Q: The target is a 4Fe4S-binding SPASM domain-containing protein from Sulfolobaceae.

Target sequence: MDTDILYSRIPIPTNWGEVGLVIAPNGDIYPGSEATSIPLSKLGNIKNDSLVEIWFSNPLLNKIRSLSFLREPCKSCEVKKLCRGGFRFNAYITKNDLFAPDPSCQLVKDYIGKS

Starting antibody Fv, heavy (HC) and light (LC) chains each numbered sequentially: VH: EVQLVESGGGLVQPGGSLRLSCAASGFTSDSGFMHWVRQAPGKGLEWVSAINLNGGFTYYADSVKGRFTISRDNSKNTLYLQMNSLRAEDTAVYYCARGGDDDGDYPFVIAVWGQGTLVTVSS VL: DIQMTQSPSSLSASVGDRVTITCQASQDIIDFLNWYQQKPGKAPKLLIYDAYELHTGVPSRFSGSGSGTDFTFTISSLQPEDIATYYCQQGFNLPLTFGQGTKVEIK

Backbone model:
């Protein structure tokens, strides 16, 4: 599969647990800059928590990183390790569900349309 | 297979000290958490303390902070709980427990428990 | 700290009955909710993790559901060996916290 074609056909991959943490002005720690608008994604606060401990031990980061949160059709998707379930913000804002499939994915749309 | 065996429980007077040990075997990973969880006679489960196997950071319930110290001896694959300034309300069966799978995922899911060791704090 | 409230505190049912236990968290814990079985004189045993996931070797008559603050544990057909106390536990934040337990007995 041509990688250029592959990337144009999948949603923006999640980078939570892969690239870094974001510290908000009040010290709250988030998995990404877009996650600061998702209170449920708050990982801790710099005043009380170690960034190293959060990175390696936080249950949300571990669940995202391991892909154990994936549901069908993503759970069986051949590109799940590249896509990683798509963009978590899209899942949250459109489905009110942090672990939902990314609704911008055509495979997800097709799967939901069949039920 | 991971196995956990506690020892060191017994009868101690209020204000006394006791050190619990947990011998661990079958571990293939340096990641995850070890926990102490206690259960007073006829009561429910209460989390007491944890240590992250990667990095050695320690955590305590408010009820035991300043009195209990969790530690680990990697050369002996042994977890310890040093209990000082013991009180009657510390009377419980103490369980050693492992959080996390071989990859360190699910650190706060406790899949492996020891048999427990009884600590009685009484005059 | 996240408080876990479990209901009922005890129940009696007949063999073959459907048994349901509920657990409520004092704040949203997503799906980081685990269920344990403890038989008298024994250590707890993990049954279900992350609200729905059956632990290896656990019979399929056990199941879990829920998310957010309200969680349910079900035994679809109660067996004599299921006499135990059942605990929910949140795995969202330290300190880890447990429900008060539900004692299940056979009528």
């Amino acid at each position: 599969m041509d990688t250029d074609i592959l990337y144009s056909r999948i949603p923006i991959p999640t980078n939570w647990g892969e690239v870094g943490l974001v510290i908000a002005p009040n010290g709250d720690i988030y998995p990404g800059s877009e996650a600061t608008s998702i209170p449920l994604s708050k990982l801790g606060n710099i005043k009380n928590d170690s960034l190293v401990e959060i990175w390696f031990s936080n249950p949300l980061l571990n669940k995202i990183r391991s892909l154990s949160f994936l549901r069908e059709p993503c759970k069986s998707c051949e590109v799940k390790k590249l896509c990683r379930g798509g963009f978590r913000f899209n899942a949250y804002i459109t489905k009110n569900d942090l672990f939902a499939p990314d609704p911008s994915c055509q495979l997800v749309k097709d799967y939901i349309g069949k039920s | 297979e991971v196995q956990l065996v506690e020892s060191g429980g017994g009868l101690v007077q209020p204000g006394g000290s006791l050190r619990l040990s947990c011998a661990a075997s079958g571990f293939t990973s340096d990641s995850g958490f070890m926990h102490w969880v206690r259960q007073a006679p006829g009561k429910g489960l209460e989390w007491v303390s944890a240590i992250n196997l990667n990095g050695g950071f320690t955590y305590y319930a408010d009820s035991v902070k300043g009195r209990f110290t969790i530690s680990r001896d990697n050369s002996k694959n042994t977890l310890y709980l040093q209990m000082n300034s013991l009180r009657a309300e510390d009377t419980a069966v103490y369980y050693c427990a492992r959080g996390g799978d071989d990859d360190g995922d699910y650190p706060f899911v406790i899949a492996v428990w020891g048999q427990g060791t009884l600590v009685t704090v009484s005059s | 700290d996240i408080q876990m409230t479990q209901s009922p505190s005890s129940l009696s049912a007949s063999v073959g009955d459907r048994v349901t236990i509920t657990c409520q968290a004092s704040q949203d814990i997503i799906d980081f909710l685990n269920w344990y079985q403890q038989k008298p004189g024994k250590a707890p045993k993990l049954l279900i993790y992350d609200a729905y996931e059956l632990h290896t070797g656990v019979p399929s008559r056990f199941s879990g559901s829920g998310s957010g603050t309200d969680f349910t544990f079900t035994i679809s057909s109660l067996q004599p060996e299921d006499i135990a106390t059942y605990y929910c536990q949140q795995g969202f934040n330290l300190p880890l916290t447990f429900g008060q337990g539900t004692k299940v007995e056979i009528k």

A: All structures and binding effects here are computed predictions rather than experimental measurements.

Q: The starting design is the incumbent. What does HC Phe57→Tyr + LC Phe32→Leu do? HC Phe57 rests against target Ser50 and Glu53, and LC Phe32 against target Pro59, Leu60, Lys63 and Phe99.

A: The variant is predicted to bind far worse, with no reliable pose. Leucine may cover that largely hydrophobic patch poorly, though the added hydroxyl could also be responsible.

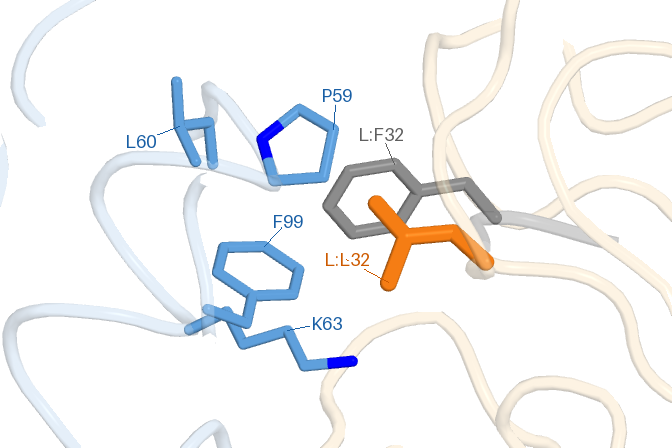
LC Phe32→Leu beside target Pro59, Leu60, Lys63 and Phe99, with the old side chain gray, the new orange and the target blue. In every panel, a dashed line is a polar contact in that particular model; the discussion ignores those that don't recur across predictions.

Q: What about HC Tyr59→Phe + LC Asp31→Glu? The tyrosine packs against and hydrogen-bonds to target Glu53; the aspartate salt-bridges target Lys63 and touches Phe99.

A: It underperforms badly in silico, and its placement is uncertain. Phenylalanine lacks the hydrogen-bonding hydroxyl, while glutamate's extra length may misplace the charge.

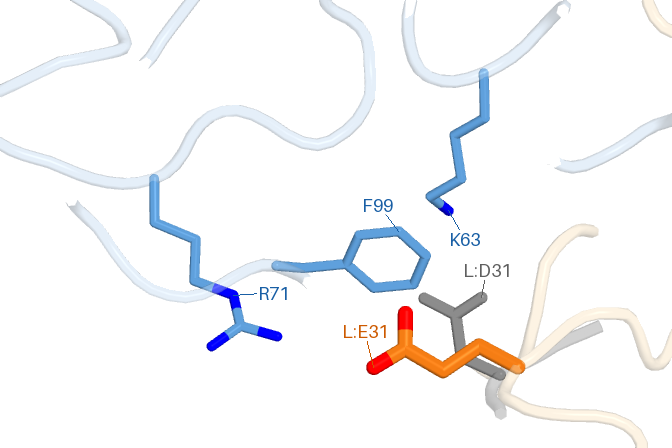
LC Asp31→Glu near target Lys63, Arg71 and Phe99.

Q: And HC Tyr59→Val + LC Asp50→Arg, replacing partners of target Glu53 and Lys63, respectively?

A: Predicted binding is much worse, without a dependable pose. Arginine puts a positive charge where a salt bridge to lysine stood, plausibly causing repulsion, and valine cannot replace the tyrosine's bond.

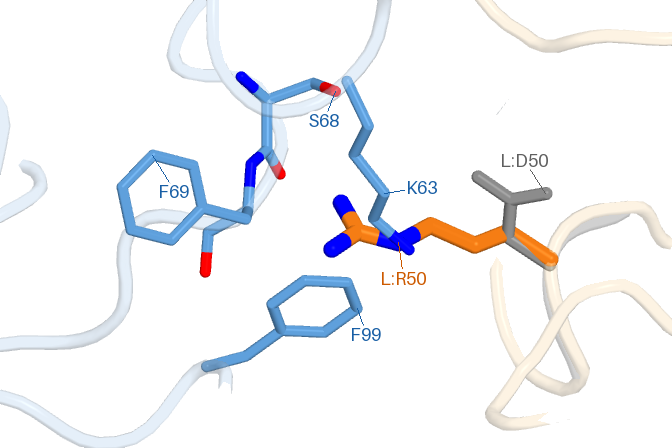
LC Asp50→Arg, overlaid on the earlier pose, near target Lys63 and Ser68.

Q: HC Tyr59 hydrogen-bonds to target Glu53, and HC Tyr106 to target Ser68. How does HC Tyr59→Glu + HC Tyr106→Trp fare?

A: It underperforms heavily in silico. No trustworthy pose emerges, but glutamate would probably repel target Glu53, and tryptophan may be too bulky.

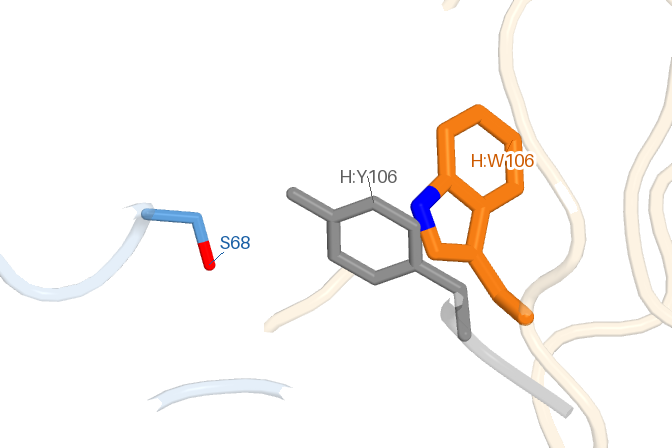
HC Tyr106→Trp, overlaid on the earlier pose, near target Ser68.

Q: Consider HC Tyr59→Phe + HC Phe108→Leu, whose original rings contact target Glu53 and Pro59, respectively.

A: This one is predicted to bind worse, though less drastically than the preceding variants. Its pose is unresolved; losing either the hydroxyl or a ring against proline could matter.

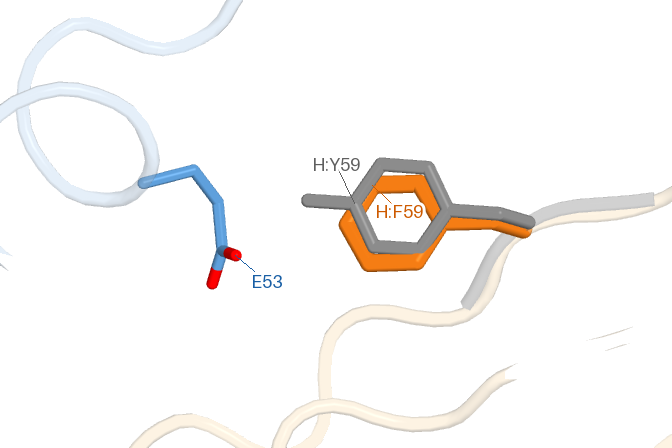
HC Tyr59→Phe, overlaid on the earlier pose, near target Glu53.

Q: What of HC Tyr59→Phe + LC Asp31→Tyr, where the old residues engage target Glu53 and target Lys63 and Phe99, respectively?

A: It is predicted to bind far worse and finds no convincing placement. Removing a hydrogen bond donor and a salt-bridging charge together may cost too much.

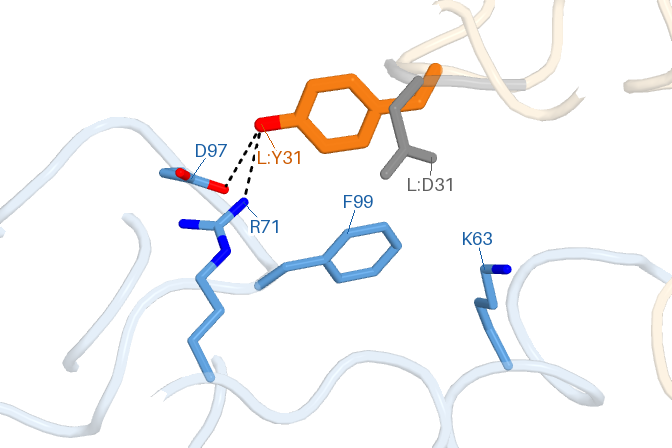
LC Asp31→Tyr near target Lys63, Arg71, Asp97 and Phe99.

Q: LC Ile30 sits against target Leu40 and Phe99, while LC Phe92 grazes target Leu40 and Pro59. What follows from LC Ile30→Trp + LC Phe92→Val?

A: The variant underperforms sharply in silico, with an uncertain pose. Both positions stay hydrophobic, so shape may be the issue: tryptophan could crowd the patch while valine withdraws from it.

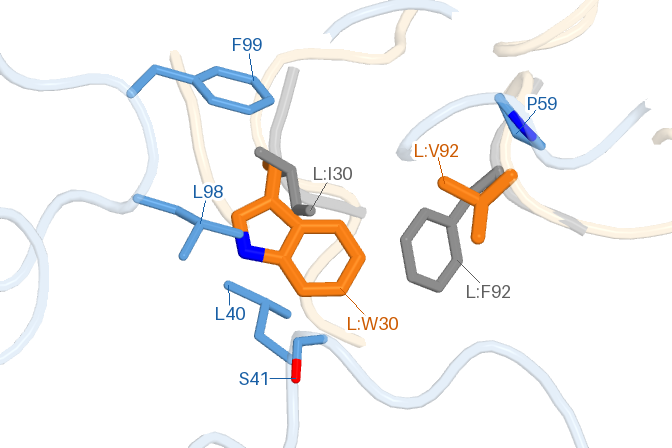
LC Ile30→Trp + LC Phe92→Val, overlaid on the earlier pose, near target Leu40, Pro59 and Phe99.

Q: Take HC Phe57→Tyr + LC Asp31→Tyr. The phenylalanine touches target Ser50 and Glu53, the aspartate target Lys63 and Phe99.

A: Far worse binding is predicted, and no pose is credible. The missing charge is a suspect, but both edits have also appeared in other losing pairs, so neither is isolated.

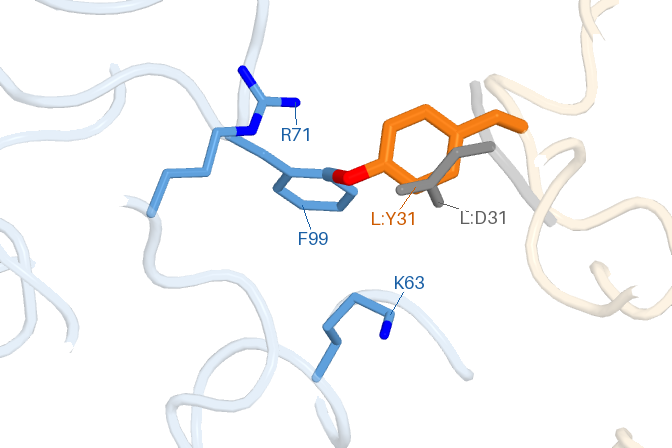
LC Asp31→Tyr near target Lys63, Arg71 and Phe99.

Q: How about HC Phe33→Leu + HC Phe108→Asp? These rings lie on target Ser57 and Pro59, respectively.

A: It underperforms severely in silico, lacking a reliable placement. Both flat packing surfaces disappear, and burying aspartate against proline would probably be costly.

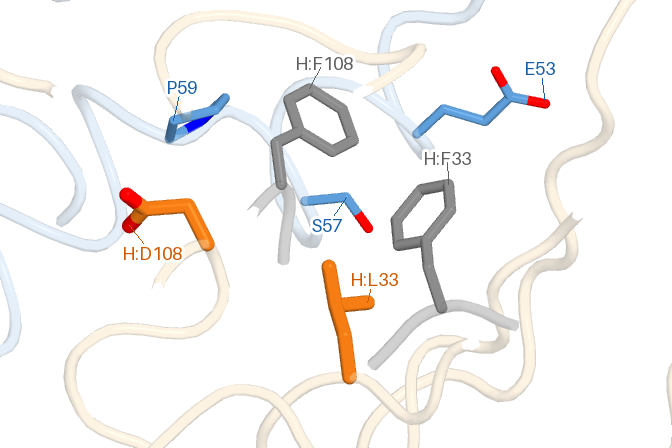
HC Phe33→Leu + HC Phe108→Asp near target Glu53, Ser57 and Pro59.

Q: Neither original residue in HC Gly55→Leu + LC Leu94→Asn contacts the target consistently. What happens?

A: The variant is predicted to bind better and becomes the incumbent. HC Leu55 reaches target Phe56, while LC Asn94 makes no lasting contact. Added hydrophobic packing is the likely benefit, although the edits are not separated.

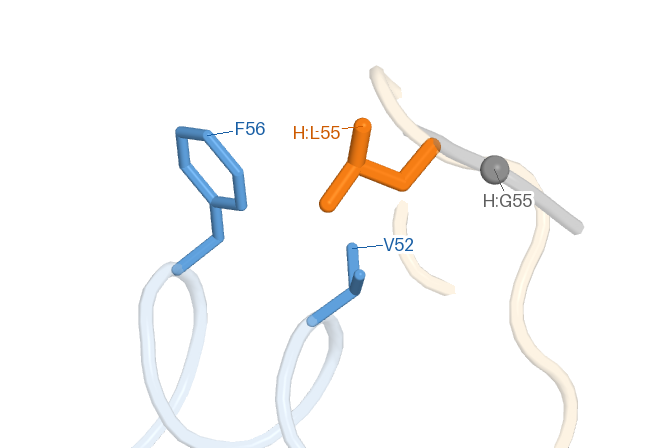
HC Gly55→Leu beside target Val52 and Phe56.

Q: And HC Tyr106→Asn + LC Gly91→Ala? The tyrosine hydrogen-bonds to target Ser68; the glycine just brushes target Pro59.

A: It outperforms the incumbent in silico and replaces it. HC Asn106 lies against target Pro59, which LC Ala91 still only brushes. HC Asp105 gains a hydrogen bond to target Ser66, and HC Pro107 meets target Ser57. The heavy chain's third binding loop, CDR-H3, may settle better, outweighing the lost Ser68 bond.

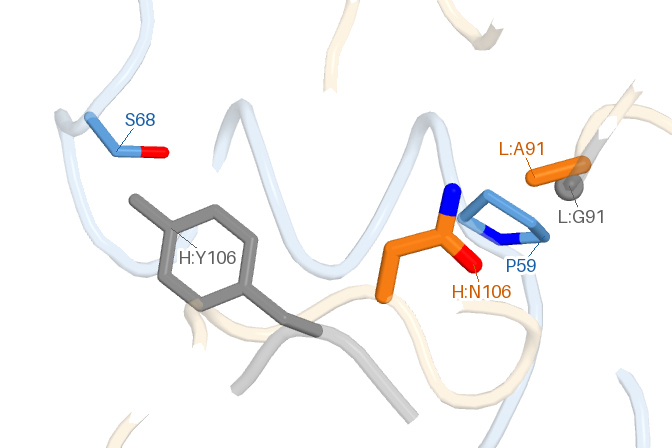
HC Tyr106→Asn + LC Gly91→Ala near target Pro59 and Ser68.

Q: What does HC Tyr59→Met + HC Pro107→Gly do, given the old contacts with target Glu53 and Ser57, respectively?

A: Predicted binding is much worse. Methionine scarcely reaches target Glu53, and glycine loses target Ser57. Target Val52 trades HC Leu55 for HC Phe57, and HC Asp105 packs against target Ser66. A lost hydrogen bond and a looser loop could both contribute.

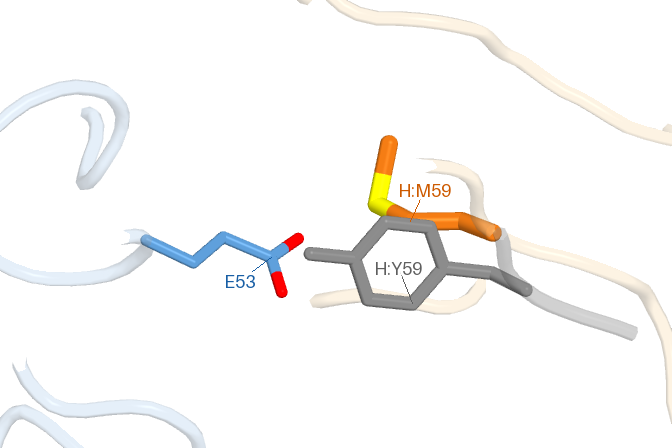
HC Tyr59→Met beside target Glu53.

Q: Now HC Asp105→Asn + LC Phe32→Met. The aspartate hydrogen-bonds to target Ser66 and has a backbone bond with Asn62; the phenylalanine covers target Pro59, Leu60 and Lys63.

A: It underperforms in silico. Asparagine keeps both bonds and adds one to target Ser68. Methionine swaps target Lys63 for Phe99, LC Phe92 gains target Leu40, and HC Pro107 loses target Ser57. The contacts offer no clear explanation, though flexible methionine may pack less firmly than a ring.

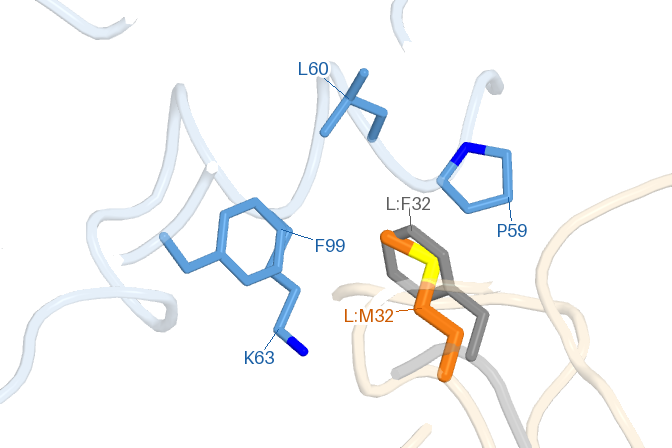
LC Phe32→Met beside target Pro59, Leu60, Lys63 and Phe99.

Q: What about LC Asp31→Glu + LC Phe32→Tyr? Both old residues contact target Lys63; the aspartate also touches Phe99, the ring Pro59 and Leu60.

A: It is predicted to bind far worse, with no dependable pose. Both edits are conservative, suggesting this site has little tolerance for extra length, an added hydroxyl, or the combination.

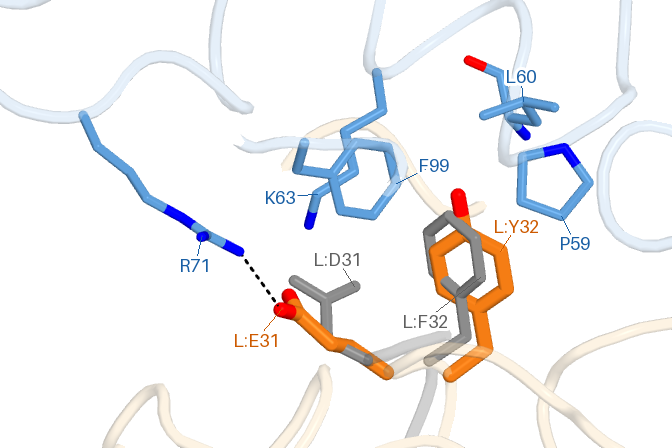
LC Asp31→Glu + LC Phe32→Tyr near target Pro59, Leu60, Lys63 and Phe99.

Q: How does HC Tyr59→Pro + HC Asp105→Glu compare? The tyrosine hydrogen-bonds to target Glu53, the aspartate to target Asn62 and Ser66.

A: The variant underperforms the incumbent in silico. Proline makes no sustained contact, glutamate only skims target Asn62, and HC Phe57 leaves target Ser50. Losing hydrogen bonds in both places, with nothing in exchange, probably explains it.

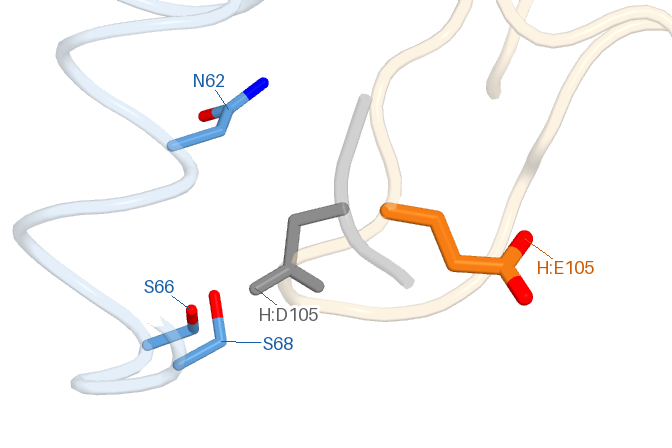
HC Asp105→Glu near target Asn62, Ser66 and Ser68.

Q: And HC Phe57→Met + LC Phe32→Ile? The first ring touches target Ser50 and Glu53, the second target Pro59, Leu60 and Lys63.

A: Much worse binding is predicted, and the antibody shifts. Methionine moves to target Phe56, isoleucine to target Lys63 and Phe99. The light chain gains contacts with target Leu40, Arg71 and Leu98, but HC Asn52, Leu55 and Tyr59 lose their respective links to target Ser57, Val52 and Glu53. The rings may help hold the orientation.

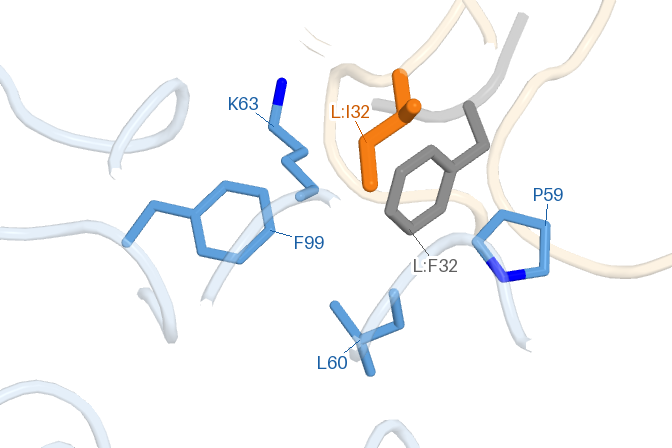
LC Phe32→Ile near target Pro59, Leu60, Lys63 and Phe99.

Q: What about HC Gly104→Pro + HC Asp105→Tyr? The glycine has no consistent contact; the aspartate hydrogen-bonds to target Asn62 and Ser66.

A: It outperforms the incumbent in silico and takes its place. Proline nestles against target Lys63 and Ser68. Tyrosine gives up the Ser66 bond but keeps the backbone bond with target Asn62, and packs against Asn62 and Ser57. Broader packing and a stiffer loop may both help.

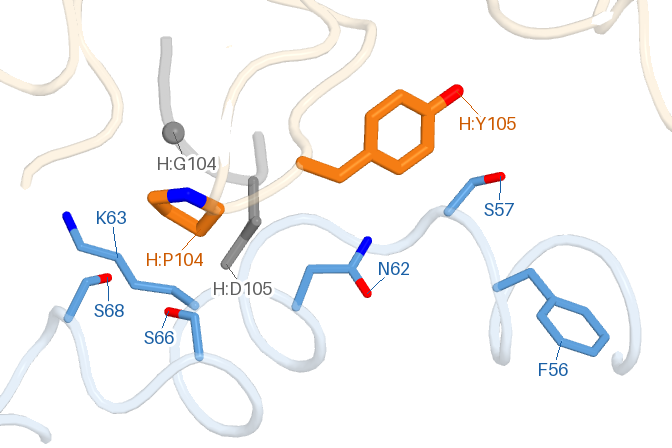
HC Gly104→Pro + HC Asp105→Tyr near target Ser57, Asn62, Lys63, Ser66 and Ser68.

Q: Which design is best overall?

A: That last variant, which has a confidently modelled interface and is predicted to bind far better than the start. It carries HC Gly55→Leu + HC Gly104→Pro + HC Asp105→Tyr + HC Tyr106→Asn + LC Gly91→Ala + LC Leu94→Asn.

Its sequence: VH: EVQLVESGGGLVQPGGSLRLSCAASGFTSDSGFMHWVRQAPGKGLEWVSAINLNLGFTYYADSVKGRFTISRDNSKNTLYLQMNSLRAEDTAVYYCARGGDDDPYNPFVIAVWGQGTLVTVSS VL: DIQMTQSPSSLSASVGDRVTITCQASQDIIDFLNWYQQKPGKAPKLLIYDAYELHTGVPSRFSGSGSGTDFTFTISSLQPEDIATYYCQQAFNNPLTFGQGTKVEIK

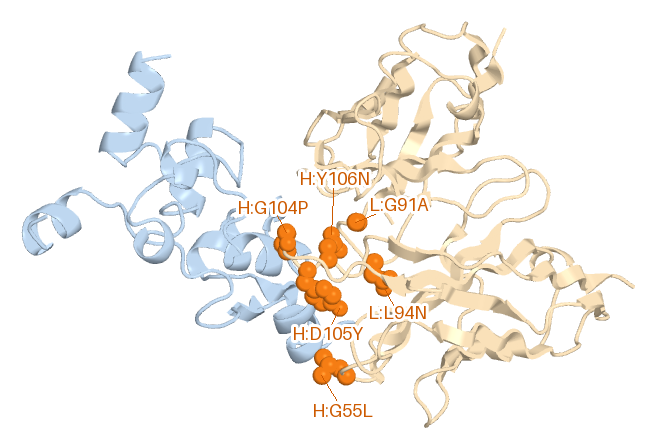
The final complex, with the target pale blue, the binder pale orange and changed side chains as orange spheres.

Q: What does this target want from a binder?

A: The predictions favor keeping the starting core and adding packing around it, though paired edits leave individual contributions uncertain. Target Lys63 suits the short acids LC Asp31 and Asp50, while target Glu53 suits the hydrogen bond donors HC Asn52 and Tyr59. The hydrophobic surface of target Leu40, Pro59, Leu60 and Phe99 favors LC Ile30 and the rings of LC Phe32, LC Phe92 and HC Phe108. HC Phe33 covers target Ser57, and HC Phe57 covers target Ser50 and Glu53.

Around that core, the predictions favor hydrophobic HC Leu55 near target Val52 and Phe56, plus rigid HC Pro104, aromatic HC Tyr105 and compact HC Asn106 along target Ser57 to Ser68. They disfavor placing like charges against target Glu53 or Lys63, removing the HC Tyr59 hydroxyl, lengthening LC Asp31, or replacing the core phenylalanines, even with similar residues.